A minibinder for a DUF35 domain-containing protein from Micrococcaceae

The surface that the binder covers on this Micrococcaceae DUF35 domain-containing protein consists of several strands, the neighbouring loops and a short helix. It mixes hydrophobic side chains with serines and charged groups. The 86-residue binder meets it mainly with its third and fourth helices.

Target sequence: MTSTASCTNTGIYRIIPSANGSFPLLPDSPRGSDATPLVRLSSTHLKNDPPTVDLSVALFEVSSPASKDFPGLALGQEATFDGYTIRITSICEGEVRFDLVQQPG

Starting binder: SRLEMVSFVKEMITVYKKKAEELKKTDKDKAKEVEKNVKAAEDLVKNPKNITWRKIVGVAFNIAVTVRSPTSYRMLRIAVKMLKAQ

All structures and outcomes here are computed rather than measured, with each sequence change judged from a predicted interface. Every variant is built on the best design so far, initially the starting binder.

With Val57→Ala, Tyr73→Arg and Arg77→His, the binder is predicted to fall far behind the starting design. The original residues touch the target's Phe23, Pro65 to Ser67, and Phe60, respectively. The variant has no reliable bound structure, so the loss cannot be traced to one replacement.

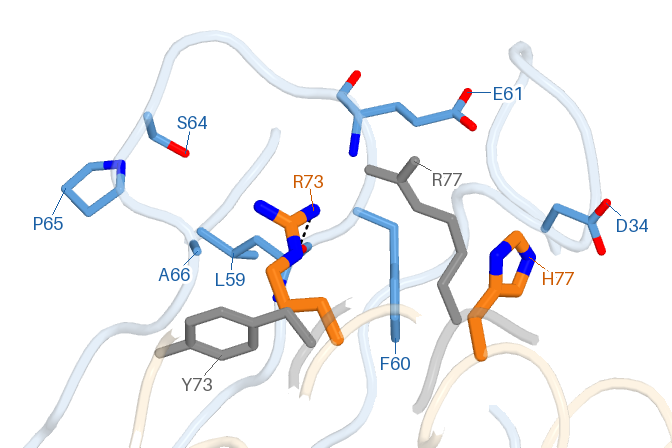
Tyr73→Arg and Arg77→His near the target's Asp34, Phe60, Pro65 and Ala66, with old side chains in gray, new ones in orange and target residues in blue. These views use one predicted model apiece and draw its polar contacts as dashes; a bond that most other predictions lack is treated as absent in the text.

If the binder takes on Phe61→Asn, Arg77→Tyr and Val80→Phe, its engagement with the target will likely be severely impaired. Phe61 lies across the target's Phe23, Leu38 and neighbouring strand residues, while Arg77 and Val80 touch the target's Phe60. A small polar asparagine may suit that largely hydrophobic patch poorly, but no dependable complex emerges to show it.

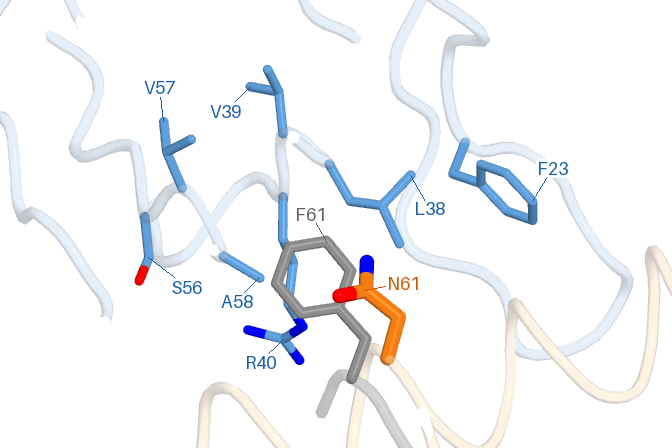
Phe61→Asn with the target's Phe23, Leu38, Arg40 and Ala58.

Lys84→Ala in helix 4 gives a binder likely on par with the starting design. Lysine forms a salt bridge with the target's Asp28 and touches its Ser33. Alanine gives up the bridge and rests against Ser33 and Asp34, which suggests that this charge pair adds little. Lys84 stays.

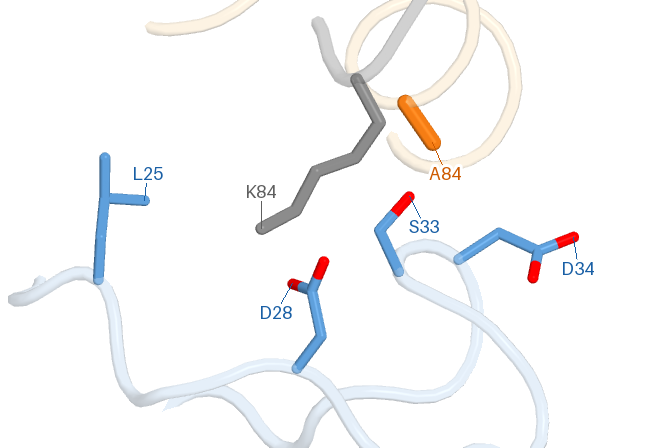
Lys84→Ala with the target's Asp28, Ser33 and Asp34.

After Lys55→Phe in helix 3, modelled binding moves neither up nor down appreciably. Both side chains lean on the target's Asn20, a polar loop residue that apparently has no preference between a charged chain and a ring. Lys55 is retained.

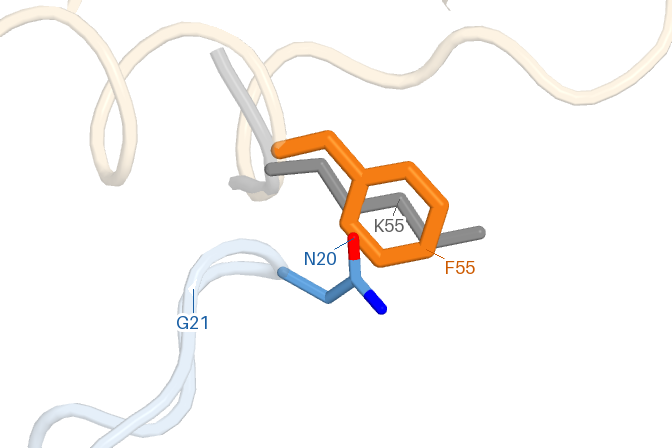
Lys55→Phe with the target's Asn20 and Gly21.

For the binder carrying Val65→Gln, Arg68→Gln and Lys81→Ala, predicted association is strongly disfavored relative to the starting design. Gln65 gains hydrogen bonds to the target's Ser56 and Ser67, but neutral Gln68 loses arginine's salt bridge to Asp69 and hydrogen bond to Ser67. Ala81 only grazes the target's Asp34, and the binder's Tyr73 loses some of its hold on Ser67. The new bonds seem not to cover these losses.

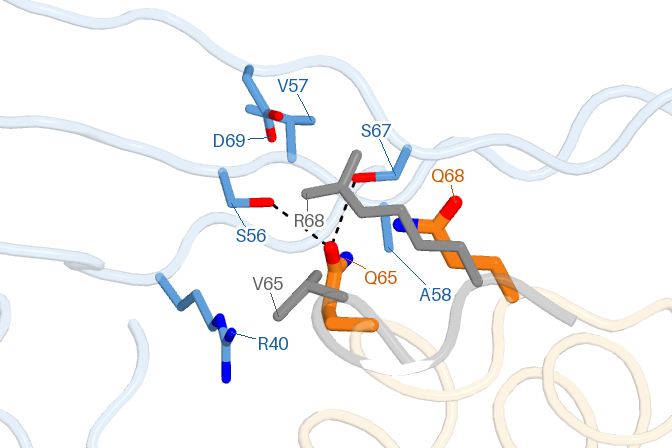
Val65→Gln and Arg68→Gln with the target's Arg40, Ser56, Ser67 and Asp69.

With Leu83→Phe in helix 4, the binder is predicted to outperform the starting design. Leucine touches the target's Phe23, and the larger ring reaches Leu25 as well, plausibly covering more of this hydrophobic loop. This becomes the best design so far.

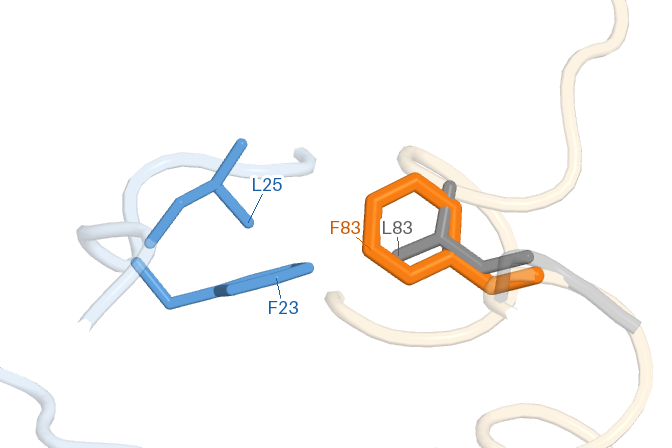
Leu83→Phe with the target's Phe23 and Leu25.

If the binder takes on Tyr73→Arg alone, its engagement will likely be impaired. In helix 4, tyrosine rests on the target's Pro65, Ala66 and Ser67 and hydrogen bonds to the serine, including its backbone. Arginine keeps only the Pro65 and Ala66 contacts, so a rigid ring bearing a hydroxyl appears to fit better. Tyr73 stays.

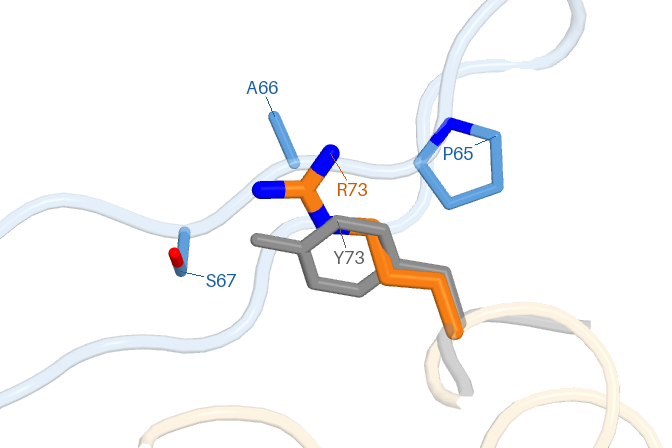
Tyr73→Arg with the target's Pro65, Ala66 and Ser67.

Leu76→Ile, Lys81→Arg and Phe83→Pro together give a likely much poorer binder than the best design so far. Beforehand, Leu76 touches the target's Phe60, Lys81 brushes Asp34, and Phe83 covers Phe23 and Leu25. The variant cannot be placed confidently on the target. Proline may disrupt helix 4, though its effect is not isolated.

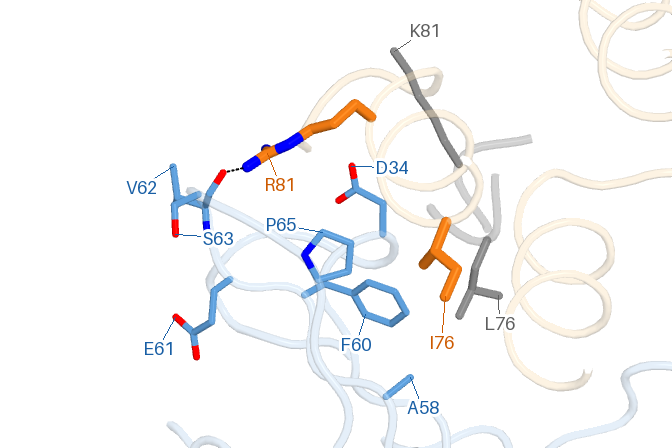
Leu76→Ile and Lys81→Arg with the target's Asp34, Phe60 and Pro65.

After Arg54→Ser, Lys55→Arg and Phe61→Tyr in helix 3, modelled binding moves sharply downward, and no reliable complex remains. Serine is probably too short to reproduce arginine's hydrogen bonds to the backbone of the target's Gly21 and Phe23. Tyrosine also brings a hydroxyl to a mostly hydrophobic patch, and Arg55 alters the residue facing the target's Asn20. Their shares of the loss are unknown.

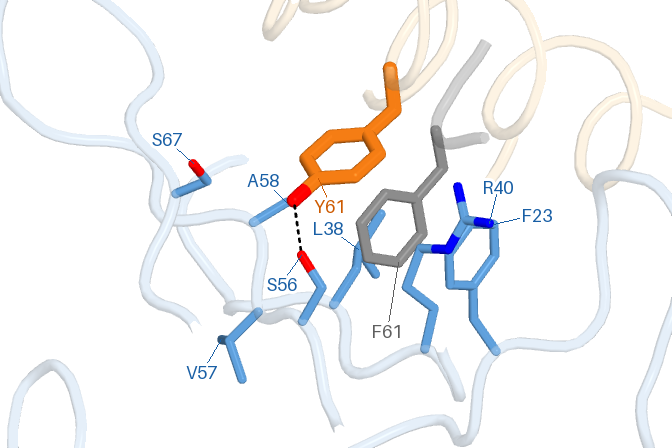
Phe61→Tyr with the target's Phe23, Leu38, Arg40 and Ala58.

For the binder carrying Leu44→Met, Phe61→Leu and Phe83→Leu, predicted association is favored over the best design so far. Position 44, in helix 2, has no steady target contact either way. Leu61 keeps the target's Phe23, Leu38 and Arg40 but releases Val39, Val57 and Ala58, and the restored Leu83 releases Leu25. Meanwhile, the binder's Glu33 gains a salt bridge with Arg40 and its Leu76 reaches Leu38, although some Ser67 contacts go. The binder may be seating itself differently. All three replacements are carried forward.

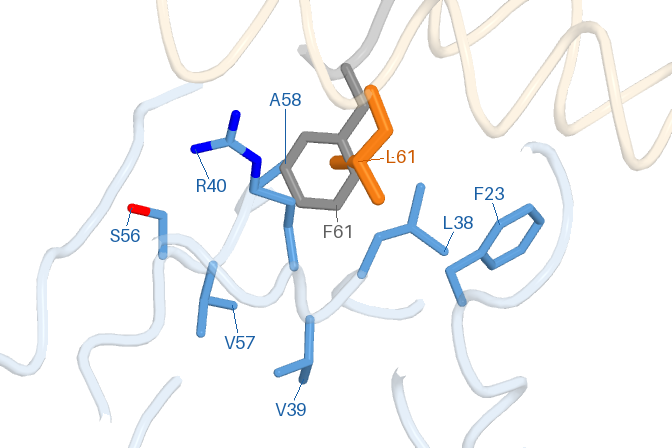
Phe61→Leu with the target's Phe23, Leu38, Arg40 and Ala58.

With Leu76→Ala in helix 4, the best design so far is expected to remain by far the better binder. Leucine spans the target's Leu38 and Phe60, whereas alanine reaches only Phe60. The binder's Val80 picks up Leu38, but the shorter side chain probably leaves this hydrophobic spot underfilled.

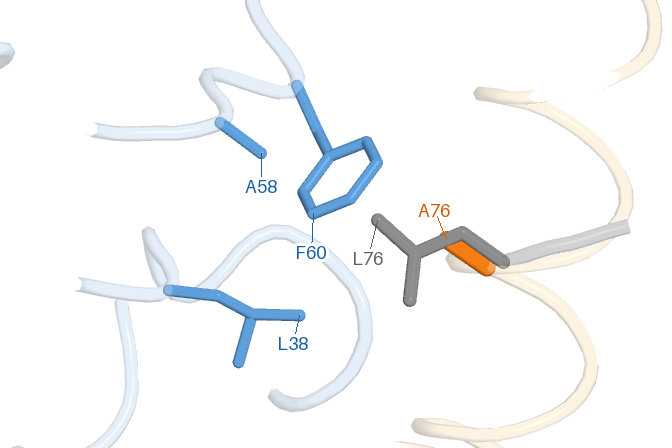
Leu76→Ala with the target's Leu38, Ala58 and Phe60.

If the binder takes on Lys55→Arg, Val65→Ala and Arg68→Lys, its engagement will likely be greatly impaired. Arg55 still touches the target's Asn20, and Lys68 still pairs with Asp69. However, Ala65 loses the target's Ser56 and Lys68 loses Ser67, while the binder's Glu33 parts from Arg40 and its Leu61 from Phe23. Conserving charge is apparently not enough when the surrounding fit loosens.

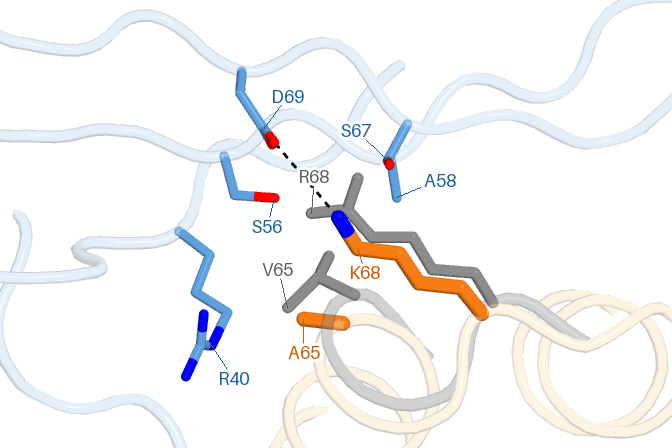
Val65→Ala and Arg68→Lys with the target's Arg40, Ser56, Ser67 and Asp69.

Leu76→Trp gives a likely far poorer binder than the best design so far, with no trustworthy bound arrangement. The bulky indole may not fit where leucine meets the target's Leu38 and Phe60. Taken with the alanine result, this suggests a site suited to a medium-sized side chain.

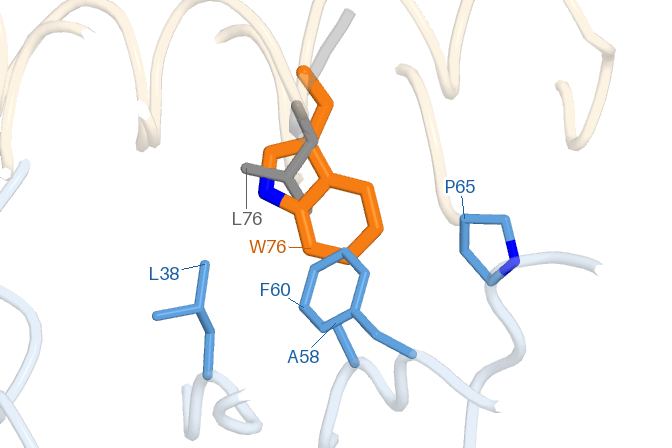
Leu76→Trp with the target's Leu38, Phe60 and Pro65.

After Leu61→Gly, modelled binding moves steeply downward. Glycine loses the target's Phe23 and Leu38 and scarcely reaches Arg40. The binder's Glu33 salt bridge and its Arg54 hydrogen bond to the target's Gly21 also disappear. Removing the side chain probably leaves a gap in the interface and may weaken helix 3.

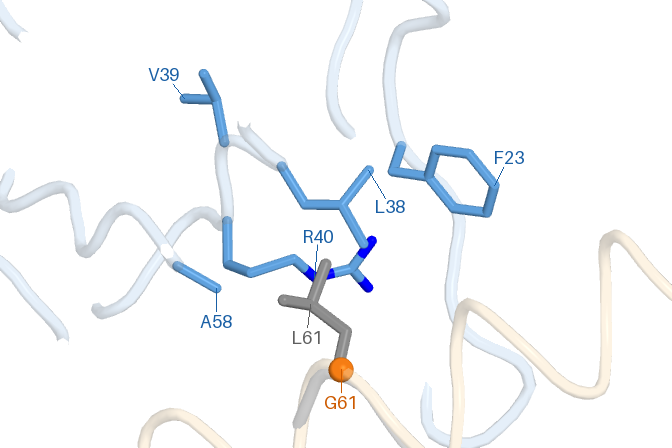
Leu61→Gly with the target's Phe23, Leu38 and Arg40.

For the binder carrying Leu61→Phe, predicted association is strongly disfavored relative to the best design so far. The ring regains the target's Val39, Val57 and Ala58 but loses Phe23, and the binder's Glu33 again parts from Arg40. This isolated reversal supports leucine as a contributor to the earlier three-replacement gain. Phenylalanine touches more residues, yet seems to hold the binder in a less favorable position.

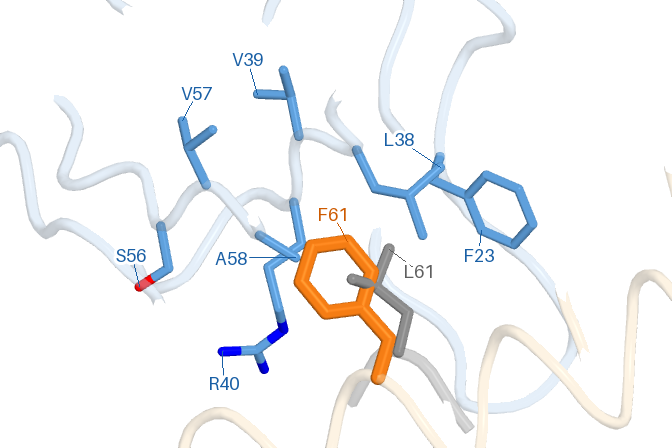
Leu61→Phe with the target's Phe23, Val39, Arg40 and Ala58.

With Glu33→His, Val65→Ala and Leu83→Ile, the best design so far is predicted to stay ahead. Histidine, in helix 2, lacks glutamate's negative charge and loses the salt bridge to the target's Arg40. Ala65 again gives up the target's Ser56, while Ile83 keeps Phe23. Either lost contact could contribute.

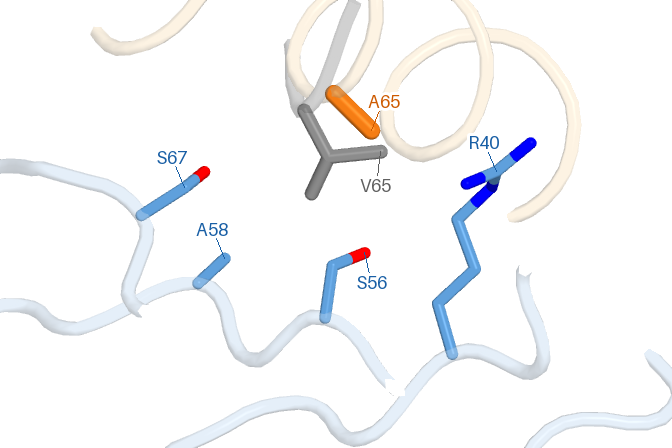
Val65→Ala with the target's Arg40, Ser56 and Ser67.

If the binder takes on Val80→Trp in helix 4, its engagement will likely be enhanced. Valine touches only the target's Asp34. Tryptophan keeps that contact, extends to Phe23, Leu25, Thr36, Leu38 and Phe60, and hydrogen bonds to the Thr36 backbone. The indole appears to fill a broad hydrophobic hollow, with its NH suited to the polar backbone there. The replacement is kept.

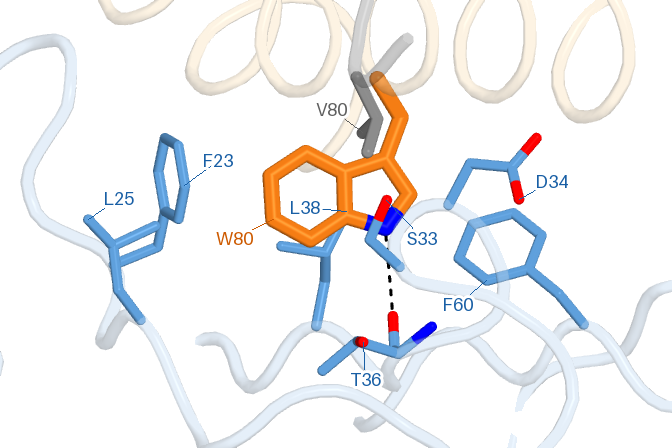
Val80→Trp with the target's Phe23, Leu25, Thr36, Leu38 and Phe60.

The best design overall carries Leu44→Met, Phe61→Leu and Val80→Trp. It has a confidently modelled interface and is predicted to bind far better than the starting design.

Final binder: SRLEMVSFVKEMITVYKKKAEELKKTDKDKAKEVEKNVKAAEDMVKNPKNITWRKIVGVALNIAVTVRSPTSYRMLRIAWKMLKAQ

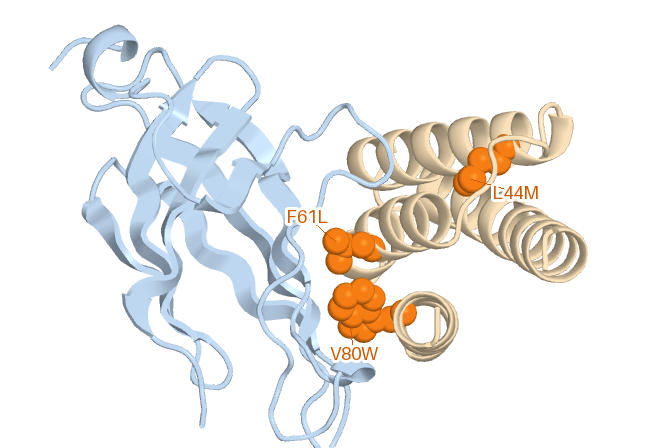
The whole final complex, with the target in pale blue, the binder in pale orange and the side chains that differ from the start as orange spheres.

For this target, the predictions favor well-sized hydrophobic side chains over its Phe23, Leu25, Leu38 and Phe60. In the binder, that means leucine at 61 and 76 and tryptophan at 80, with Val57 and Leu83 alongside. Phenylalanine at 83 also helps in the starting background, but is untested with Leu61 or Trp80.

Around this core, the predictions favor Tyr73 for hydrogen bonding to the target's Ser67. The best design also pairs Arg54 with the target's Gly21 and Phe23 backbone, Glu33 and Asn62 with Arg40, Val65 with Ser56, Arg68 with Asp69, and Arg77 with Asp34, though none of these is tested alone. Binder positions 55 and 84 appear tolerant. The predictions argue against glycine or phenylalanine at 61, alanine or tryptophan at 76, and arginine at 73. Extra bulk is favored only where the target seems to have room for it.